# Antibody Fv variants against a seed plant uL30-like protein

The target is the large ribosomal subunit protein uL30-like ferredoxin-like fold domain-containing protein from Spermatophyta.

Target sequence: MSAVSELDFVRMKNRVKLRKSTLSNPESKLLFVIRIHGSKDMHPRTRKTLHLLRLRQIFDGVFLKANQATLNMLLRVEPFVTYGYPNLKNVKELVYKKGTGKVDKQRVPLTDNNLIEQALGSHGVICLEDIVHEIATVGPHFKETTSFLYPFKLKKPEDGVLHKKKRPYKDGGDTGNREDKINDLISMMN

Starting Fv, with heavy (HC) and light (LC) chains each numbered sequentially: VH: EVQLVQSGAEVKKPGASVKVSCKASGYGFIDVLYHWVRQAPGQGLEWIGYILLLFDLITYRRKFQGRVTMTADTSTSTVYMELSSLRSEDTAVYYCAREDEDISSIGFAYWGQGTLVTVSS VL: DVQVTQSPSSLSASVGDRVTITCRSSQSLTDDDGINYLSWYLHKPGKAPQLLIYEASNRASGVPDRFSGSGSGTDFTLTISSLQPEDFATYYCQQYDDDPLTFGQGTKVEIK

The predicted pose of the binder on its target:
């Protein structure tokens, strides 16, 4: 029993390491992940992983810290998402334009710093700019900050921006890591 | 076949800690969710948290945050739940549960036999 | 936290009866694709809980046809079409849409 479990663990670690080699600077980098395909013909394990990432609707977007665990999640959901390295300008514009927080289980725009301070003040995050700073720098309270935020509801991009091919971005399709090119897509969808 | 075998019953004094083990058989240990659920006498089921090793995800229900720690040992395919600062209301049967990895089931398909933890002065 | 509330808290029934248990959630458990994040469990004293229904309406492996689930949004129902002697137990609904995962308070089905 434990020998089989250890072999499965080694196989998964090795597979993830091979996939990880295609990402630049995966540890401690900020990622922005956008769900770009619906649920048609989706495996239940893939659906569960999207649910754990809070990517419940097409064109939902979330910030992630890049590490081995989140890369493993991204591998499982790769046919349904695109992601990359958001720049500071886009982090700020996403949070300011579309940022919403969890207040009494309701999605509330972040127009009042008092709401931010009530939710995140114990972590030293008291205003909208503190949220941007924590996200952009992948700070010590990144998890609490991004958990307070709801996923970003992005608009559908113009026709021709997404090619509708079931291929990775690197192969002329839409899915997977597009590195810094995610910023072009964010700008179109914000 | 997946089976979950838990450690035996424990009697503890208030303020102590308890660590319950849950040994899994079968395969797929690192990429499925393991949950902990308890039932106090005369009460319903209460979810405590889950662990998923492949994604390094550990989530605790807020009332247990700071008192509960979930860990795992891949060499023995065993998950653990440790609850500290025990009080009399922590007296309960503690269950580990696992989700099915097949596409036809998403609920807690496999359950351990339960571990009675009694906290008394 | 998402609250789920069962009704009734207990009931008495005879073998062969049709039994209906309801579960109401404080928020919708249905996603945009129509998937319902609600499950039903059977629990007998001295035994581990047993999964009956997942995604509101799908029977788990090995669960008899007399168990059926229905509903969407905030309102869900477990139906036992013809109660059998082994069905006297406590039944729980459980939402798994949002953390923390929460169970209903339970419905005890007793022999009349």
């Amino acid at each position: 029993m434990s020998a089989v479990s250890e072999l499965d663990f080694v196989r998964m670690k090795n597979r993830v390491k091979l996939r990880k080699s295609t990402l630049s600077n995966p540890e401690s980098k900020l990622l922005f992940v956008i769900r770009i395909h619906g649920s048609k013909d989706m495996h239940p394990r893939t659906r569960k992983t999207l649910h754990l990432l809070r990517l419940r609707q097409i064109f939902d977007g979330v910030f992630l810290k890049a590490n081995q665990a989140t890369l493993n999640m991204l591998l499982r959901v790769e046919p349904f998402v695109t992601y990359g390295y958001p720049n500071l300008k886009n982090v700020k514009e996403l949070v300011y334009k579309k940022g919403t927080g969890k207040v009494d289980k309701q999605r509330v725009p972040l127009t009042d710093n008092n709401l931010i301070e009530q939710a995140l003040g114990s972590h030293g995050v008291i205003c909208l700019e503190d949220i941007v700073h924590e996200i952009a720098t992948v700070g010590p309270h990144f998890k609490e900050t991004t958990s307070f935020l709801y996923p970003f509801k992005l608009k559908k991009p113009e026709d021709g921006v997404l090619h509708k091919k079931k291929r990775p971005y690197k192969d002329g399709g839409d899915t997977g890591n597009r590195e810094d090119k995610i910023n072009d897509l964010i700008s179109m969808m914000n | 076949e997946v089976q979950l075998v838990q450690s035996g019953a424990e009697v503890k004094k208030p303020g102590a800690s308890v660590k319950v083990s849950c040994k899994a058989s079968g395969y797929g240990f690192i990429d499925v969710l393991y949950h902990w659920v308890r039932q106090a006498p005369g009460q319903g089921l209460e979810w405590i948290g889950y662990i998923l090793l492949l994604f390094d995800l550990i989530t605790y229900r807020r009332k247990f945050q700071g008192r509960v720690t979930m860990t795992a040992d891949t060499s023995t395919s065993t998950v653990y739940m440790e609850l500290s600062s025990l009080r009399s209301e922590d007296t309960a049967v503690y269950y580990c549960a696992r989700e099915d990895e097949d596409i036809s089931s998403i609920g807690f398909a496999y359950w351990g036999q339960g571990t009675l933890v009694t906290v008394s002065s | 936290d998402v609250q789920v509330t069962q009704s009734p808290s207990s009931l008495s029934a005879s073998v062969g009866d049709r039994v209906t248990i309801t579960c109401r959630s404080s928020q919708s458990l249905t996603d945009d694709d129509g998937i319902n994040y609600l499950s039903w469990y059977l629990h007998k004293p001295g035994k581990a809980p047993q999964l009956l229904i997942y995604e509101a309406s799908n029977r788990a492996s090995g669960v008899p046809d007399r168990f059926s689930g229905s509903g969407s949004g905030t309102d869900f129902t477990l139906t036992i079409s013809s109660l059998q002697p082994e069905d006297f137990a406590t039944y729980y609904c459980q939402q798994y849409d949002d953390d923390p995962l929460t169970f209903g308070q339970g419905t005890k089905v007793e022999i009349k």

Every structure and every effect on binding here is a computed prediction, not a measurement.

## Design 1

Changing HC Ile30 to Met and HC Phe55 to Tyr gives an Fv predicted to bind far worse, so the start remains the incumbent. HC Ile30 in CDR-H1 rests on target Phe9, while HC Phe55 in CDR-H2 lies against target helix residues Thr49, Asn72, Met73 and Arg76. An added hydroxyl may fit that patch poorly, but the variant cannot be placed reliably, and either change could be responsible.

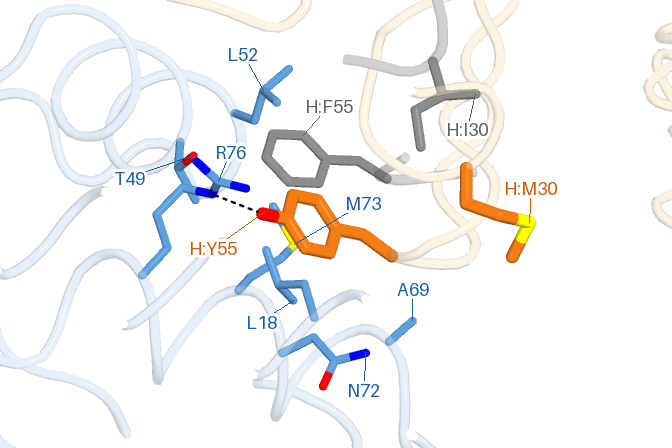
HC Phe55 to Tyr and HC Ile30 to Met near target Thr49, Asn72, Met73 and Arg76, with old side chains gray, new ones orange and target residues blue. Here and below, any dashes link polar atoms that lie close in one sampled model; the text follows the consensus of the predictions, so the two can differ.

## Design 2

With HC Phe29 to Leu and HC Asp56 to Asn, the Fv is predicted to bind worse than the incumbent, and its placement is uncertain. HC Phe29 has no consistent target contact and HC Asp56 only grazes target Ala69, so contacts explain little. An effect on loop shape is possible.

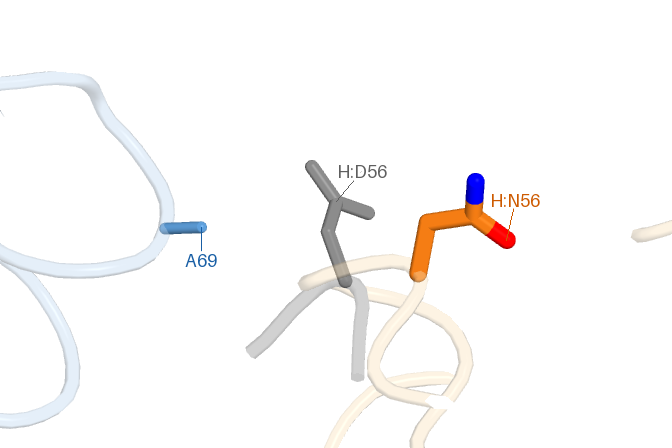
HC Asp56 to Asn beside target Ala69.

## Design 3

HC Leu57 to Ile leaves predicted binding about the same and is not kept. This CDR-H2 leucine sits against target Leu52; isoleucine also reaches target Met73 as the Fv shifts. The hydrophobic patch seems to accept either isomer.

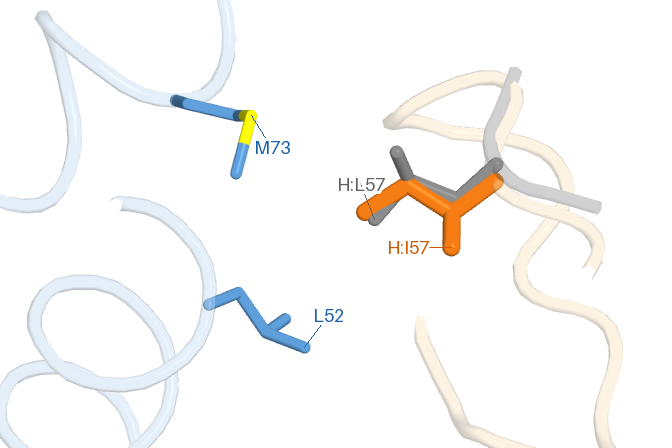
HC Leu57 to Ile with target Leu52 and Met73.

## Design 4

The design carrying HC Leu54 to Lys and LC Asp32 to Ser is predicted to bind better and becomes the incumbent. In CDR-H2, lysine gives up leucine's packing and backbone hydrogen bond with target Asn72 and approaches the positive target Arg76, which looks unfavorable. In CDR-L1, serine settles against target Gln57, which aspartate only brushes.

The Fv also shifts: LC Gln3 meets target Lys105, LC Asp97 hydrogen bonds to target His51, and LC Ile35 eases off target Arg47. The light-chain gains may outweigh the losses, but neither change is tested alone.

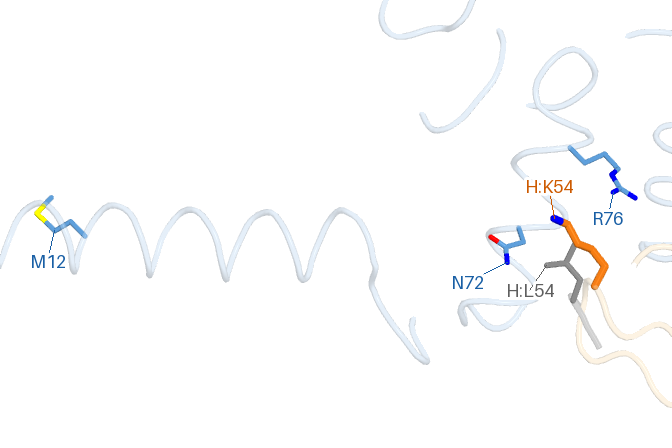
HC Leu54 to Lys near target Met12, Asn72 and Arg76.

## Design 5

After HC Leu33 to Thr and HC Leu57 to Ala, the Fv is predicted to bind far worse. In the incumbent, HC Leu33 in CDR-H1 leans on target Lys48, and HC Leu57 covers target Leu52 and Met73. No dependable complex emerges, plausibly because the smaller side chains remove too much nonpolar surface.

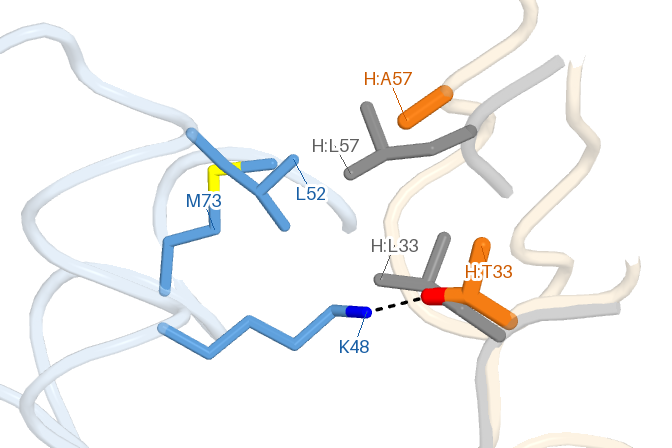
HC Leu33 to Thr and HC Leu57 to Ala with target Lys48, Leu52 and Met73.

## Design 6

Pairing LC Ser32 to Leu with LC Asp97 to Gln yields a design predicted to bind far worse, with no clear binding mode. LC Asp97 in CDR-L3 forms a salt bridge with target Arg56 and hydrogen bonds to target His51. Neutral glutamine cannot keep the bridge, and leucine may crowd the spot where LC Ser32 meets target Gln57.

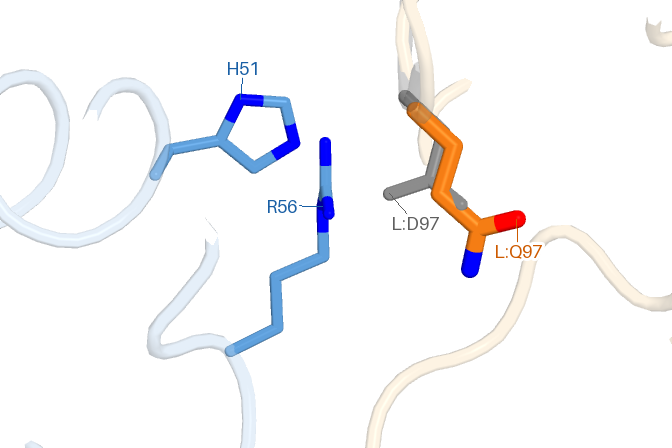
LC Asp97 to Gln, overlaid on the incumbent's pose, with target His51 and Arg56.

## Design 7

The variant with HC Tyr50 to Asp and HC Asp102 to Tyr is predicted to bind far worse. HC Asp102 in CDR-H3 pairs its charge with target Arg45, which tyrosine cannot do. HC Tyr50 skims target Leu52, so aspartate would bring a charge near hydrophobic surface. Both explanations are inferences, since the variant's position is unresolved.

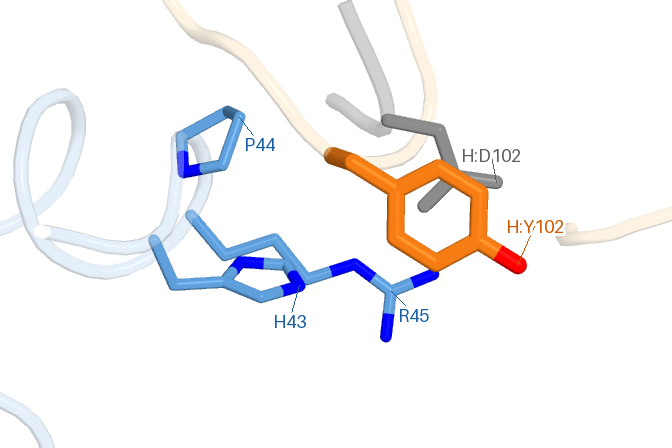
HC Asp102 to Tyr, overlaid on the incumbent's pose, with target His43, Pro44 and Arg45.

## Design 8

HC Asp31 to Glu plus HC Leu33 to Phe produces an Fv predicted to bind far worse, with no reliable placement. HC Asp31 in CDR-H1 forms salt bridges with target Arg45 and Arg76. Glutamate keeps the charge but may overreach, while phenylalanine may be too bulky where leucine meets target Lys48.

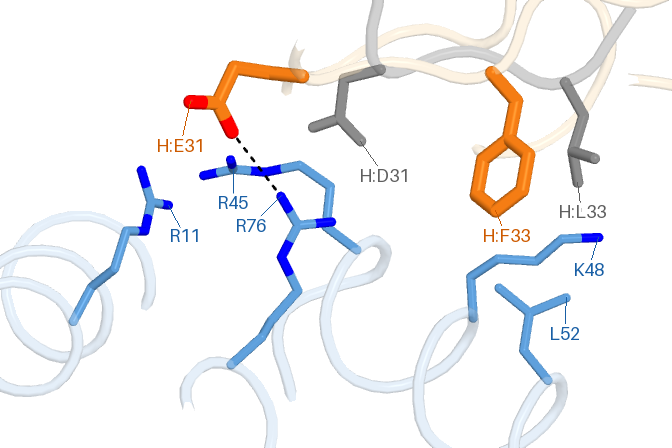
HC Asp31 to Glu and HC Leu33 to Phe near target Arg45, Lys48, Leu52 and Arg76.

## Design 9

With HC Asp31 to Gln and HC Leu33 to Tyr, the design is predicted to bind far worse, and its geometry is again uncertain. The charge facing target Arg45 and Arg76 is gone, and another ring replaces the leucine beside target Lys48. Designs 8 and 9 both put an aromatic there, so neither proves that HC Asp31 is essential.

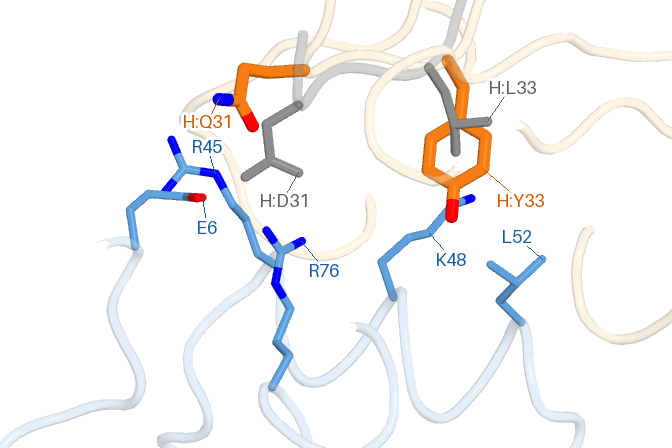
HC Asp31 to Gln and HC Leu33 to Tyr near target Arg45, Lys48, Leu52 and Arg76.

## Design 10

Combining HC Lys54 to Gln with LC Asp33 to Arg leaves the Fv predicted to bind far worse, without a trustworthy complex. LC Asp33 in CDR-L1 bridges to target Arg35 on a strand and hydrogen bonds to target Ser39 in a loop. Reversing its charge is the likelier cause, since glutamine should ease any repulsion from target Arg76, but the changes are not separated.

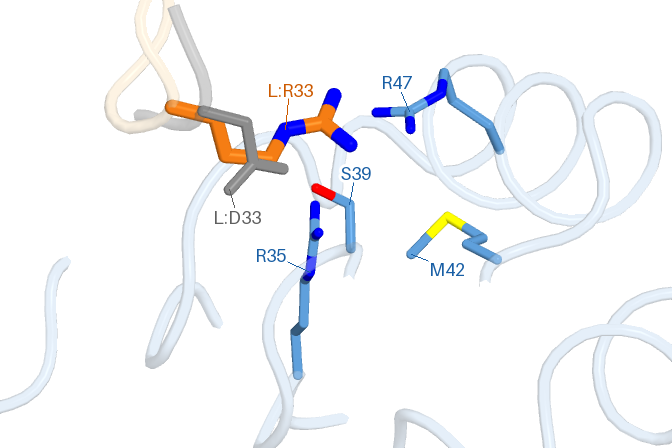
LC Asp33 to Arg, overlaid on the incumbent's pose, with target Arg35, Ser39, Met42 and Arg47.

## Design 11

HC Ile103 to Tyr with LC Ile35 to Leu makes little difference to predicted binding, and the incumbent stays. The CDR-H3 tyrosine lies against target Pro44 and Arg45, and the CDR-L1 leucine against target Arg47, where the isoleucines make only glancing contact. CDR-H2 also gains contacts with target Ala69 and Lys143, but LC Asp97 loses a hydrogen bond to target His51. These effects may cancel.

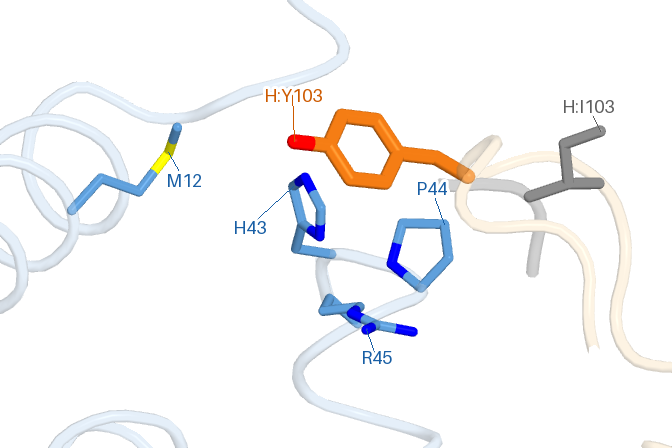
HC Ile103 to Tyr near target His43, Pro44 and Arg45, with the incumbent overlaid on the new pose.

## Design 12

An Fv bearing HC Glu99 to Trp and HC Ser105 to Asp is predicted to bind far worse and cannot be positioned with confidence. Tryptophan removes the CDR-H3 salt bridge to target Lys48 and adds bulk. That probably matters more than changing HC Ser105, which only brushes target Arg47.

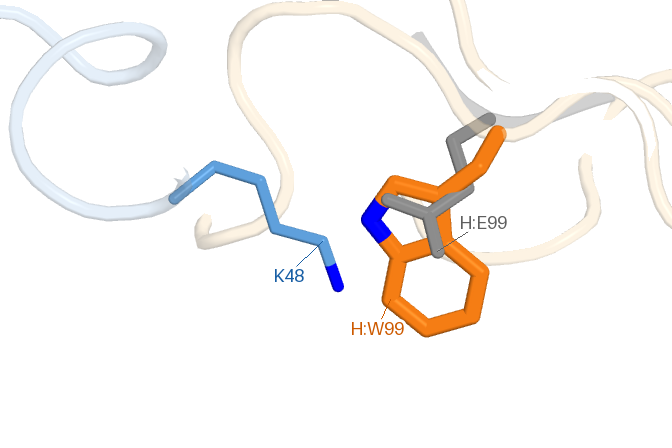
HC Glu99 to Trp, overlaid on the incumbent's pose, with target Lys48.

## Design 13

Changing HC Phe55 to Trp and HC Ser104 to Trp gives a design predicted to bind far worse, with its placement in doubt. An indole may not fit the phenylalanine's site around target Met73, or the space where HC Ser104 grazes target Pro44. As in design 1, the second change prevents a verdict on HC Phe55 alone.

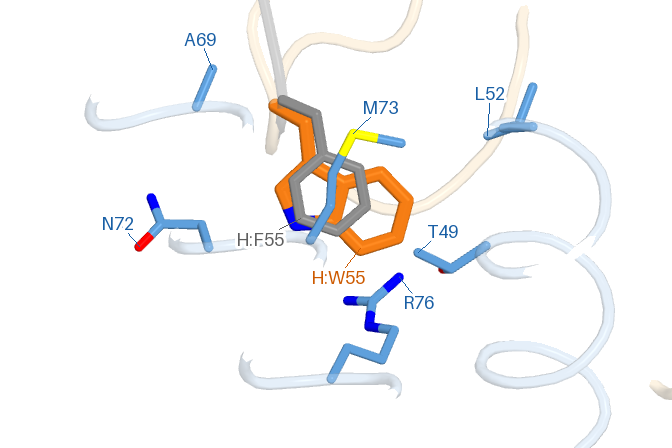
HC Phe55 to Trp, overlaid on the incumbent's pose, with target Thr49, Asn72, Met73 and Arg76.

## Design 14

With HC Leu57 to Ile and HC Ile103 to Leu, the Fv is predicted to bind worse. Local contacts do not explain this: HC Ile57 still covers target Leu52 and Met73, and HC Leu103 still skims target Pro44. Farther away, the light chain loses contacts with target His51, Gln57 and Lys105, suggesting an indirect cost.

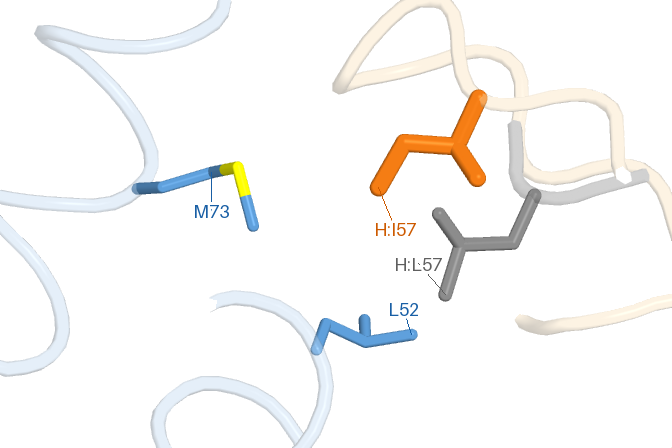
HC Leu57 to Ile beside target Leu52 and Met73.

## Design 15

LC Tyr96 to Ser alone gives an Fv predicted to bind far better, which becomes the incumbent. The CDR-L3 tyrosine hardly reaches target His51, whereas serine hydrogen bonds to it through the backbone. HC Glu99 now nestles against target Lys48, and the backbones of HC Asp100 and HC Ile58 bond to target Lys48 and Lys143, respectively. LC Asp33 and LC Asp97 give up hydrogen bonds, but removing the ring seems to let the loops seat better overall.

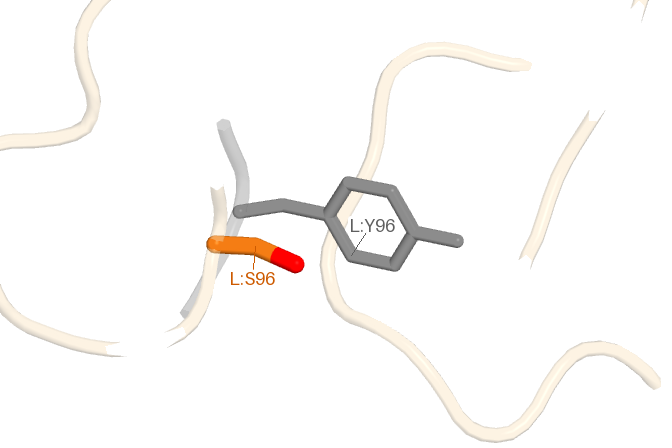
Close-up of LC Tyr96 to Ser, with no target residue near enough to draw.

## Design 16

The combination of LC Asp31 to Asn and LC Ile35 to Arg is predicted to bind worse. Both CDR-L1 positions face target Arg47. Asparagine loses the salt bridge to it, while arginine keeps isoleucine's packing but brings a like charge close. Neighboring hydrogen bonds to target Gln57 also disappear. Despite some new contacts elsewhere, a more positive loop appears to suit this basic patch poorly.

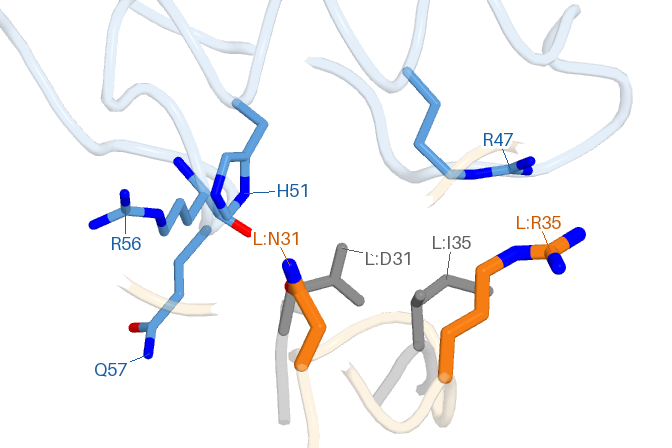
LC Asp31 to Asn and LC Ile35 to Arg with target Arg47, His51, Arg56 and Gln57.

## Design 17

With HC Gly28 to Asp and HC Leu57 to Val, the design is predicted to bind better and takes over as incumbent. The CDR-H1 glycine has no lasting target contact, whereas aspartate forms a salt bridge with target Arg45. Valine retains leucine's contact with target Leu52. Elsewhere, LC Asp1 pairs with target Lys102 and HC Ile106 moves from target Leu52 to Lys48. The added acid is a plausible cause, though it is not tested alone.

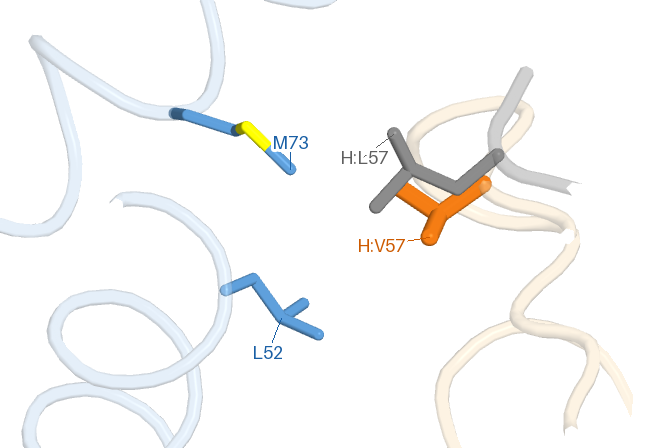
HC Leu57 to Val with target Leu52 and Met73.

## The best design overall

Design 17 ranks highest and is predicted to bind far better than the start. It carries HC Gly28 to Asp, HC Leu54 to Lys, HC Leu57 to Val, LC Asp32 to Ser and LC Tyr96 to Ser, and its interface is modelled with confidence.

Final sequence: VH: EVQLVQSGAEVKKPGASVKVSCKASGYDFIDVLYHWVRQAPGQGLEWIGYILLKFDVITYRRKFQGRVTMTADTSTSTVYMELSSLRSEDTAVYYCAREDEDISSIGFAYWGQGTLVTVSS VL: DVQVTQSPSSLSASVGDRVTITCRSSQSLTDSDGINYLSWYLHKPGKAPQLLIYEASNRASGVPDRFSGSGSGTDFTLTISSLQPEDFATYYCQQSDDDPLTFGQGTKVEIK

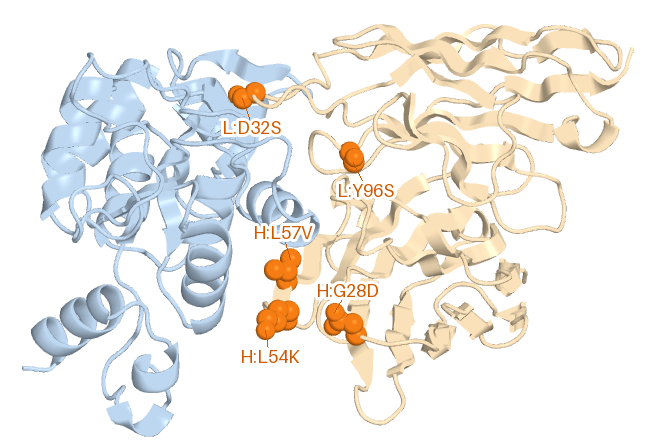
The final complex, with the target pale blue, the binder pale orange and side chains that differ from the start as orange spheres.

## What this target wants

The predictions favor acidic side chains placed against the target's basic residues. HC Asp28 and HC Asp31 meet target Arg45, with HC Asp31 also reaching target Arg76, and HC Glu99 pairs with target Lys48. LC Asp31, LC Asp33 and LC Asp97 together cover target Arg35, Arg47 and Arg56. Placement seems to matter more than net charge, since design 4 improves while becoming more positive.

Along the target's helices, the predictions favor moderate hydrophobic bulk: HC Phe55 by target Met73, HC Leu33 by target Lys48, and Leu, Ile or Val at HC position 57 by target Leu52. Small serines are favored at LC positions 32 and 96, with the cleanest evidence at 96.

They argue against neutralizing or reversing the bridging acids, adding positive charge beside target Arg47, enlarging HC Phe55, or resizing HC Leu33. These warnings come from paired changes, so the overall pattern is firmer than the verdict on any single residue.